# Design review: a helical minibinder against MobC

The binder covers a long, largely hydrophobic surface on MobC, a plasmid mobilization relaxosome protein from Eubacteriales. The surface is formed mainly by two helical stretches and the loop that joins them.

Target sequence: MRKREKAVLFWMTPKEYEHLKKQASLSGMTISGLLRAAIRGQEIRPRPPENLAALLRQMSAMGNNINQIAKVANSSKFIRSEDIEEIQKMQDELWQDIKEL

Starting design, 76 residues: SFHMNPDLSDKEKVKILKKIAPIIDKLEVLKNKAQALSAKFKADPGNQEAAIKHLDVLDARQKLFQQFFDQMDKLL

Structure prediction before any mutation:
């Protein structure tokens, strides 16, 4: 009974194939064994274009808020603490999300 | 790192990452500076000089976030 039930087919350049074959030969491993070891040794994360787009929209909104507060400060000579703290909270959240990318 | 643009050479990737590293360092410094100004403003809510400095720090953070995303876009 086959313990591994999933197969993947992909195409590689002749140079990629020769490199893979040489590494397998030098290590004493099968090509499948070498690929399994590489998969186990590396975490691969999906590319998250939706997450990046959301972060860029969040960044744009913060920039607009900062500009609006600056305009009010220039005309009225007053900055509300609540407005400043809200922007800092948004920036701290964005920074945390960036560190988790 | 497997999500990086596969057409970039290792040297090109390193060059971009070297530009990103100081941006990250500056963002952390400005985060700490913003937190200190927030504490100062909480102790004296009428201090408009501190509020202006606080807004300037937040504006600097915004510009660094833009620079960070500009460099990240080259990697992705």
């Amino acid at each position: 009974m086959r313990k591994r039930e999933k197969a993947v087919l992909f195409w590689m350049t002749p140079k990629e194939y020769e490199h893979l074959k040489k590494q397998a030969s030098l290590s004493g491993m099968t090509i499948s064994g070498l690929l399994r070891a590489a998969i186990r040794g590396q975490e691969i994360r999906p590319r998250p274009p939706e997450n990046l787009a959301a972060l860029l929209r969040q960044m744009s909104a913060m920039g607009n808020n900062i500009n609006q507060i600056a305009k009010v400060a220039n005309s009225s000579k007053f900055i509300r603490s609540e407005d400043i703290e809200e922007i800092q909270k948004m920036q701290d959240e964005l920074w945390q999300d960036i560190k988790e990318l | 790192s497997f999500h990086m643009n596969p057409d970039l050479s290792d040297k090109e990737k390193v060059k971009i990452l070297k530009k990103i590293a100081p941006i990250i360092d500056k963002l952390e410094v400005l985060k700490n500076k913003a937190q200190a100004l927030s504490a100062k403003f909480k102790a004296d809510p009428g201090n408009q000089e501190a509020a202006i400095k606080h807004l300037d720090v937040l504006d600097a953070r915004q510009k660094l976030f833009q620079q960070f995303f500009d460099q990240m876009d080259k990697l992705l």

The binder's second helix runs along this surface, from target Phe78 and Ile79 in the loop, past Gln91, to a patch around Leu52, Met59 and Ile98. Its first helix lies against target Trp95. All structures here, and all verdicts on whether a mutation helps or hurts binding, come from computation rather than measurement.

Each variant is made from the best design so far, initially the starting design, and mutated residues always belong to the binder.

## Q48A/L58H/Q66K

On the second helix, Gln48 rests on target Phe78 and hydrogen-bonds to the Ile79 backbone. Leu58 sits against target Ile84, Ile87, Gln88 and Gln91, while Gln66 grazes target Met59.

The variant's predicted binding falls far short of the starting design's. The complex cannot be modelled reliably, so the cause is uncertain. Losing the loop hydrogen bond and putting a polar ring beside isoleucines could each contribute.

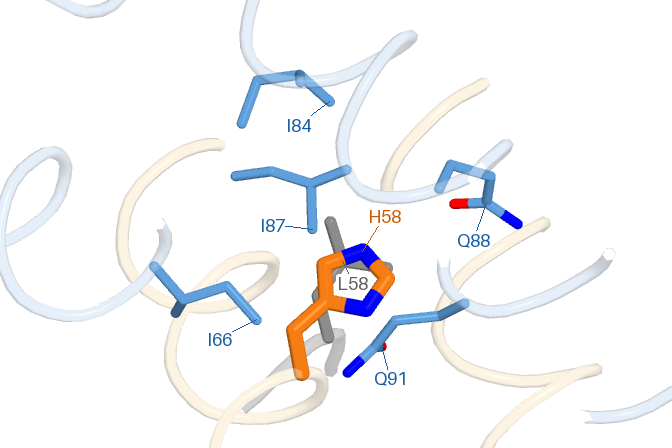
L58H near target Ile84, Ile87 and Gln91, with the old side chain gray, the new one orange and target residues blue. In every panel, a dashed line is a polar contact in that particular model; the discussion ignores those that don't recur across predictions.

## F41W/L76Y

Phe41, on the first helix, contacts target Ser81, and the terminal Leu76 just reaches target Leu52.

Honestly, this mutant looks like a wash in the predictions and is not kept. Trp41 extends to target Arg80 and Ile84, Tyr76 meets target Pro48, and binder Lys42 gains a salt bridge to target Glu85. Extra contact at these edges apparently adds little.

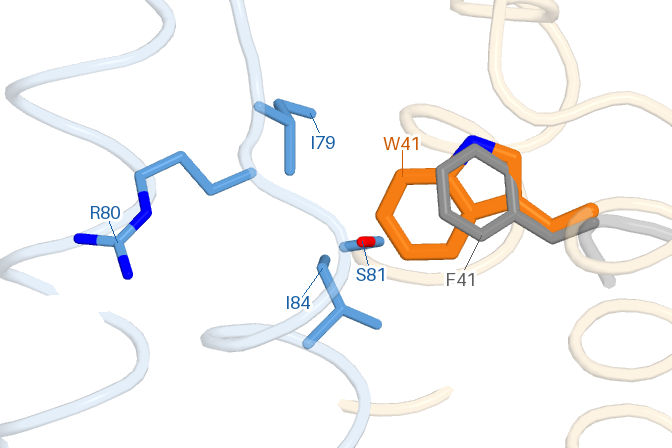
F41W beside target Arg80, Ser81 and Ile84.

## R61V/F69D

On the second helix, Arg61 hydrogen-bonds to target Gln91 and forms a salt bridge with Asp92. Phe69 nestles among target Leu52, Leu55, Leu56, Met59 and Ile98.

The pair sharply weakens predicted affinity, and no dependable binding geometry emerges. Burying a carboxylate among hydrocarbon side chains is a likely cost, although the loss of Arg61's polar contacts may matter too.

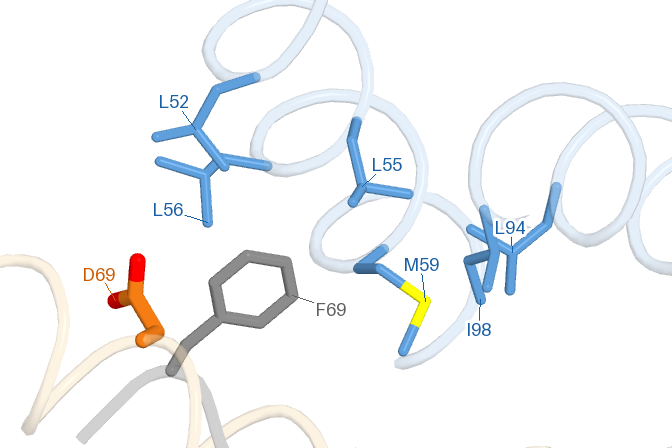
F69D among target Leu52, Leu55, Leu56, Met59 and Ile98.

## I52M/L58Y

Ile52, early in the second helix, touches target Ile79. Leu58 faces the target helix from Ile84 to Gln91.

In the calculations, this variant underperforms the starting design. Its placement on the target is uncertain. Tyrosine may be too bulky for position 58, but its effect cannot be separated from the methionine's.

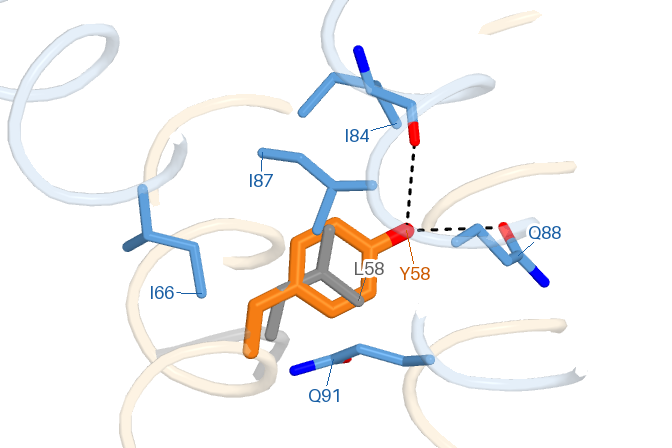
L58Y with target Ile66, Ile84, Ile87 and Gln91.

## E28F/A34Q/Q35Y

On the first helix, Glu28 hydrogen-bonds to target Trp95. Ala34 and Gln35 brush target Gln88, and Gln35 also skims target Asp92.

The mutant looks like a step backward for computed binding, with no trustworthy model of the complex. Phenylalanine cannot keep glutamate's hydrogen bond, and the other larger side chains may crowd the interface, but both explanations are conjecture.

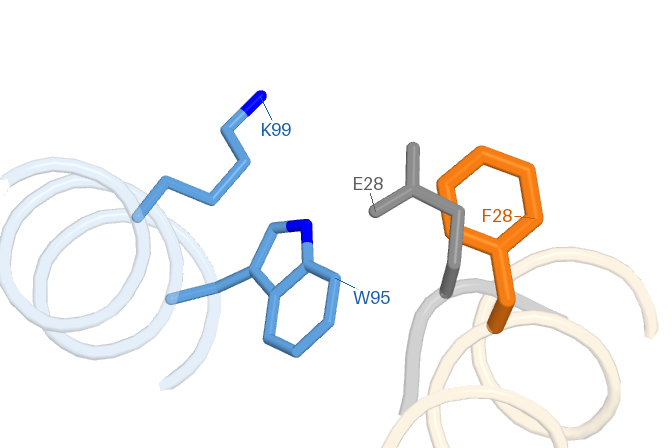
E28F near target Trp95 and Lys99.

## Q62N/L76Q

Gln62, midway along the second helix, hydrogen-bonds to the backbone of target Met59 and lies against Met62, Gly63 and Ile66. Leu76 lightly touches target Leu52.

These mutations leave predicted affinity about as it is and are set aside. The shorter Asn62 keeps only target Ile66, while Gln76 and binder Met72 settle onto target Leu52. Either the hydrogen bond is dispensable or the gains offset its loss.

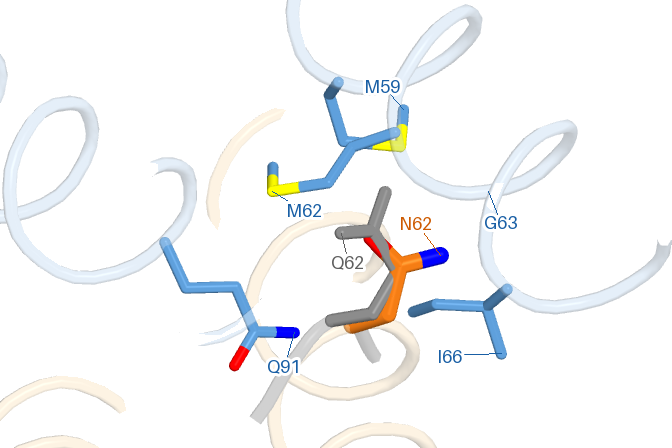
Q62N beside target Met59, Met62, Gly63 and Ile66.

## H3G/Q35K

His3, in the N-terminal loop, contacts target Pro46 and Arg47 and hydrogen-bonds to the latter's backbone. Gln35 sits at the fringe of target Gln88 and Asp92.

The variant's modelled binding parallels that of the starting design, which stays in place. Gly3 makes no lasting contact and Lys35 only grazes target Gln88, suggesting that His3 is not an important anchor.

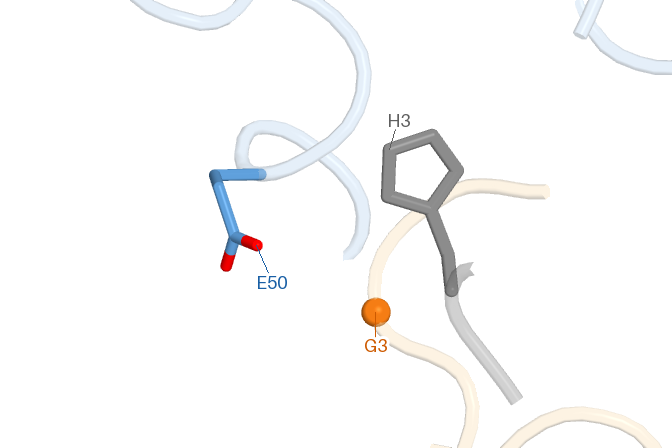
H3G near target Glu50, with the old binder overlaid on the new pose.

## I52F/R61S

Ile52 reaches only target Ile79, while Arg61 engages target Gln91 and Asp92.

This mutant looks like a predicted improvement and becomes the best design so far. Phe52 spreads across target Ala73, Lys77, Phe78 and Ile79, whereas Ser61 gives up the hydrogen bond and salt bridge. The ring's broader fit against the loop is the likelier source of the gain, though neither mutation is tested alone.

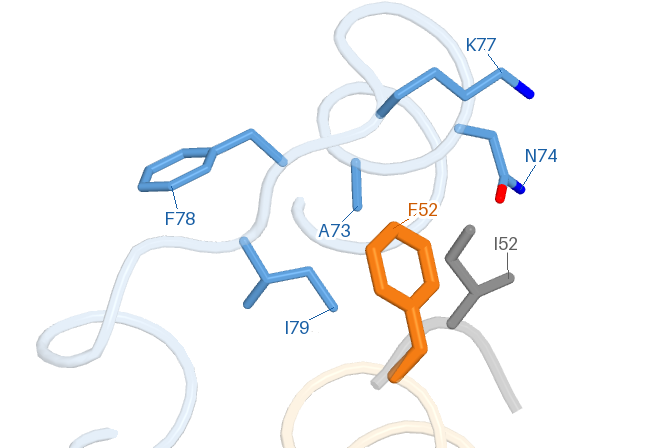
I52F with target Ala73, Lys77, Phe78 and Ile79.

## Q48F/F69I

Gln48 holds the backbone of target Ile79, and Phe69 spans the patch from target Leu52 to Leu94 and Ile98.

Together the mutations weaken expected affinity. Ile69 keeps target Leu52, Leu55 and Leu56 but no longer reaches Met59, Leu94 or Ile98. Phe48 lies on the loop without the hydrogen bond, and binder Phe52 loses target Lys77 and Phe78. The patch may be underfilled, and the rings may compete for the loop.

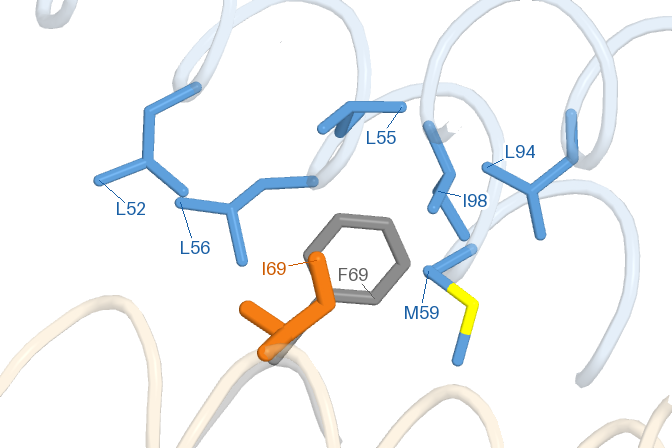
F69I among target Leu52, Leu56, Met59, Leu94 and Ile98.

## K33E/N47D/L76Q

Lys33 on the first helix and Asn47 in the connecting loop have no consistent target partner. Leu76 now rests on target Pro48.

Predicted binding is on a par with the best design so far, and the variant is not adopted. The binder shifts and Gln76 meets target Leu52. The new acidic residues still make no regular contact, which probably limits their influence.

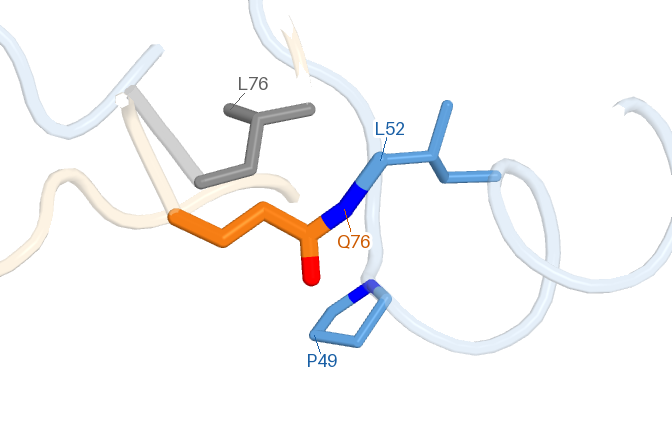
L76Q near target Pro49 and Leu52, with the old binder superimposed on the new pose.

## D7L/L27I

Asp7, in the N-terminal loop, has no stable contact with the target. Leu27, on the first helix, leans on target Trp95.

Computationally, the mutant looks like a wash and is left behind. Ile27 preserves the contact with target Trp95, as suits a conservative swap. Leu7 finds target Gln23 and Ile44, outside the main site, without evident benefit.

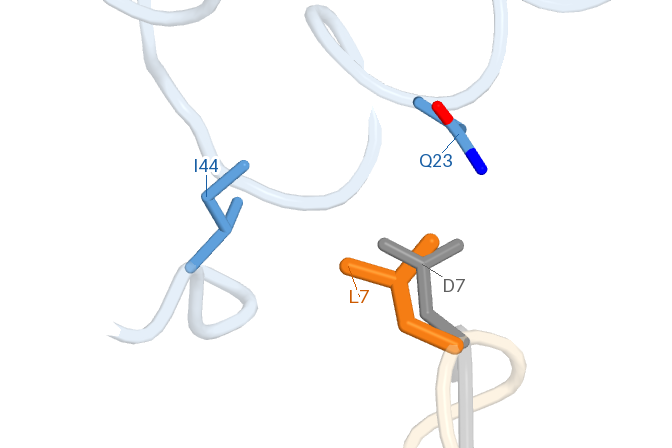
D7L near target Gln23 and Ile44, with the old binder overlaid on the new pose.

## L27D/L58F/F68M

Leu27 contacts target Trp95, and Leu58 meets target Ile87, Gln88 and Gln91. Phe68, late in the second helix, covers target Ile98.

This combination greatly weakens predicted affinity. Asp27 scarcely reaches target Trp95, and binder Lys31 loses that ring too, while Phe58 and Met68 keep their packing partners. A charge replacing hydrophobic cover on the tryptophan is a plausible cause, though bulk at position 58 may add to it.

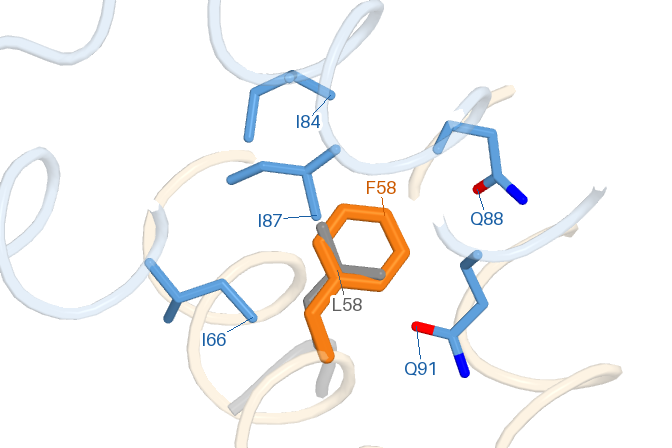
L58F beside target Ile87, Gln88 and Gln91.

## S1Q/Q62W

The N-terminal Ser1 brushes target Arg45. Gln62 hydrogen-bonds to the backbone of target Met59 and touches Gly63 and Ile66.

The variant's computed binding roughly matches the best design so far and does not displace it. Trp62 keeps the hydrogen bond and adds packing against target Met59 and Met62, while Gln1 skims target Pro49. Position 62 seems to tolerate quite different sizes.

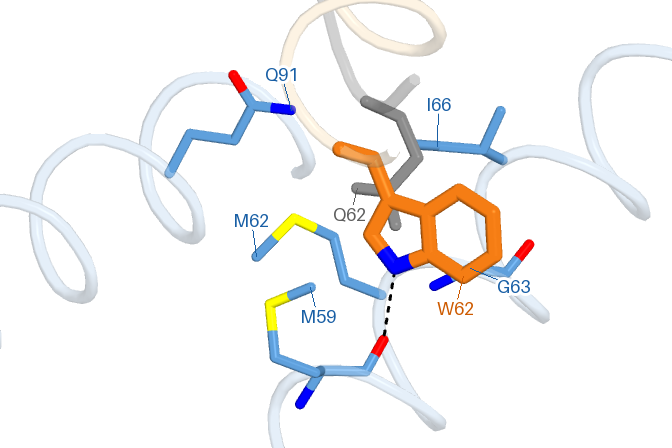
Q62W with target Met59, Met62, Gly63 and Ile66.

## F2L/F52N

Phe2, near the N-terminus, grazes target Gln42. Phe52 covers target Ala73 and the loop from Lys77 to Ile79.

Honestly, this mutant looks like a step backward in the predictions. Leu2 picks up target Leu101, but Asn52 retains only target Ile79. A small polar side chain probably cannot replace the ring's broad contact with the loop.

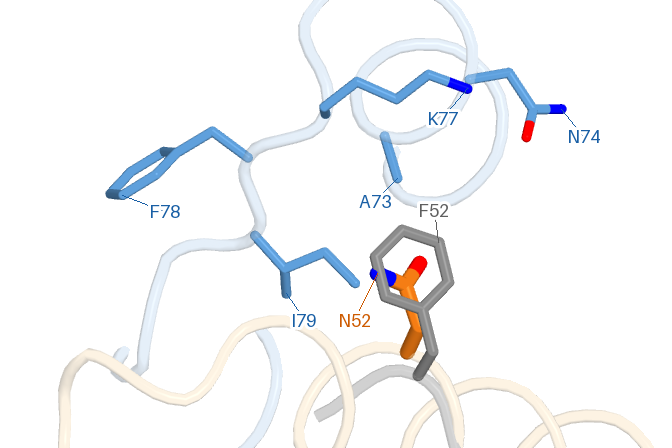
F52N near target Ala73, Lys77, Phe78 and Ile79.

## L58A/S61R/L76Q

Leu58 lies against target Ile87, Gln88 and Gln91, Ser61 hardly reaches target Gln91, and Leu76 touches target Pro48.

These mutations greatly improve predicted affinity, and all are carried forward. Ala58 keeps its backbone hydrogen bond to target Gln91, Arg61 restores the salt bridge with target Asp92, and Gln76 contacts target Leu52. The binder shifts, so that its Glu28 bonds to target Trp95 and Lys99 and its Ala51 meets target Ile84.

A small residue at 58 may let the helices seat better, consistent with the setbacks of variants carrying histidine, tyrosine or phenylalanine there. The returning arginine could share the credit, whereas L76Q has otherwise appeared in neutral variants.

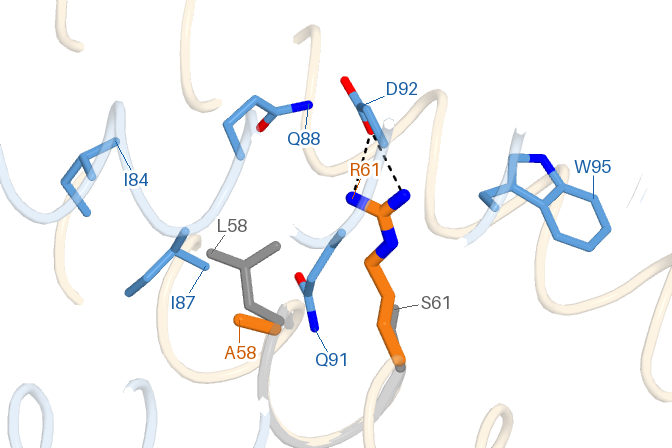
L58A/S61R with target Ile87, Gln88, Gln91 and Asp92.

## Q35D/Q48F

Gln35 lightly touches target Gln88 and Asp92. Gln48 lies on target Phe78 and bonds to the Ile79 backbone.

The variant's predicted binding underperforms the best design so far by a wide margin. Asp35 hydrogen-bonds to target Gln88 but brings its negative charge close to Asp92. Binder Lys31 pairs with that aspartate, binder Glu28 loses target Trp95 and Lys99, and Phe48 forfeits the loop hydrogen bond. Repulsion and lost polar contacts may both be responsible.

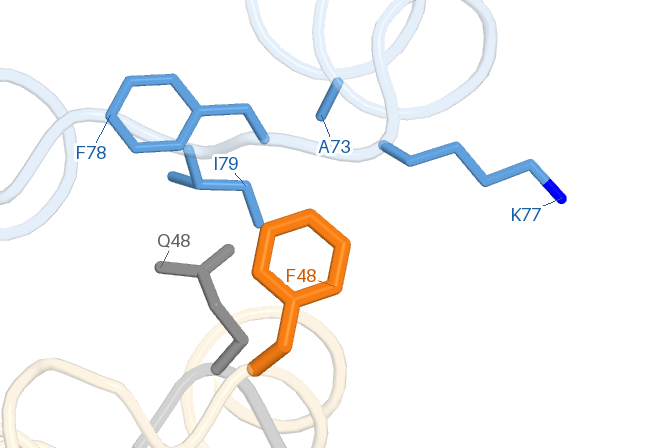
Q48F beside target Lys77, Phe78 and Ile79.

## I24L/D59L

Ile24, on the first helix, touches target Trp95. Asp59, on the second, now has no persistent target contact.

The mutant looks like an improvement in modelled binding and becomes the best design so far. Leu24 stays on target Trp95, and Leu59 only brushes target Ile66 and Asn67. The contacts do not explain the gain well, though removing a charge beside a hydrophobic surface may help.

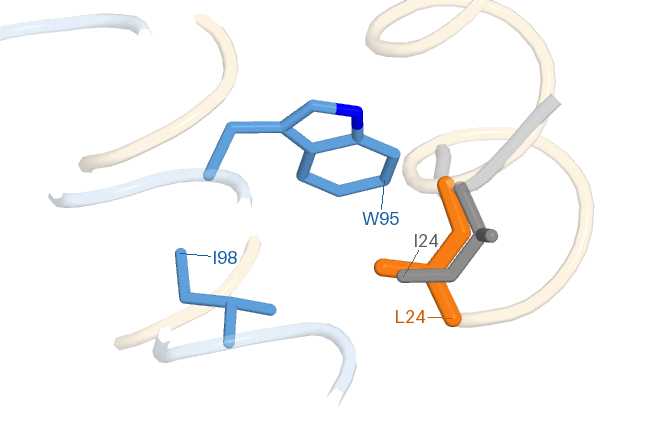
I24L near target Trp95 and Ile98.

## F52Y/L59V/Q66V

Phe52 lies across target Ala73, Lys77, Phe78 and Ile79. Leu59 skims target Ile66 and Asn67, and Gln66 just reaches target Met59.

This set strongly weakens expected affinity. Tyr52 hydrogen-bonds to the backbone of target Ala73 but keeps its packing only with Ile79. Val59 grazes target Ile66, and Val66 meets target Met59. Accommodating the hydroxyl may pull the ring off the loop, and the valines, which favor helices less, could also cost something.

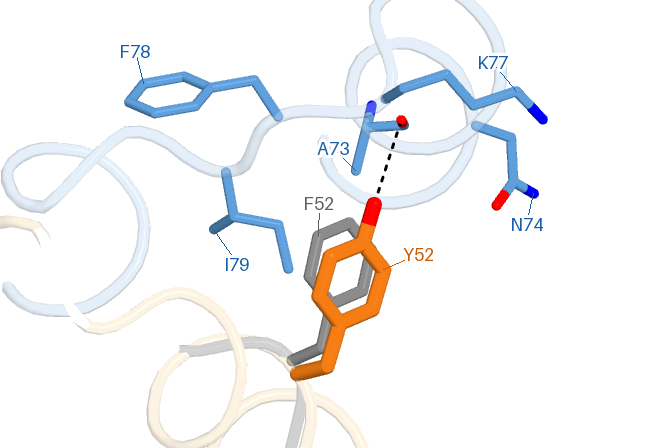
F52Y with target Ala73, Lys77, Phe78 and Ile79.

## The best design and what MobC wants

The best design overall is I24L/I52F/L58A/D59L/L76Q. It is predicted to bind far better than the starting design, and its interface is modelled with confidence.

Final sequence: SFHMNPDLSDKEKVKILKKIAPILDKLEVLKNKAQALSAKFKADPGNQEAAFKHLDVALARQKLFQQFFDQMDKLQ

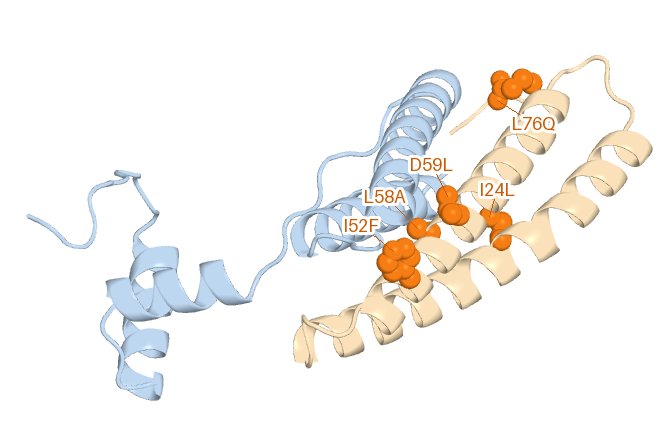
The final complex, with the target pale blue, the binder pale orange and side chains that differ from the start as orange spheres.

The predictions favor hydrophobic anchors at both ends of the second helix. At one end, binder Phe52 covers the target loop, beside a Gln48 that hydrogen-bonds to the loop's backbone. At the other, binder Phe65, Phe68 and Phe69 cover the patch around target Met59 and Ile98. Between them, the favored combination is a small Ala58, an uncharged Leu59 and an Arg61 paired with target Asp92, while the unmutated His54 bonds to target Gln88. On the first helix, Leu24 and Leu27 shelter target Trp95, and Glu28 bonds to that ring and to target Lys99. The binder's termini and positions 41 and 62 appear more forgiving.

Because the mutations come in groups, single-position preferences remain inferences. With that caveat, the predictions favor avoiding rings at binder position 58, aspartate at 27, 35 or 69, a smaller side chain at 69, asparagine or tyrosine at 52, and replacements at 48 that give up the hydrogen bond to the target loop.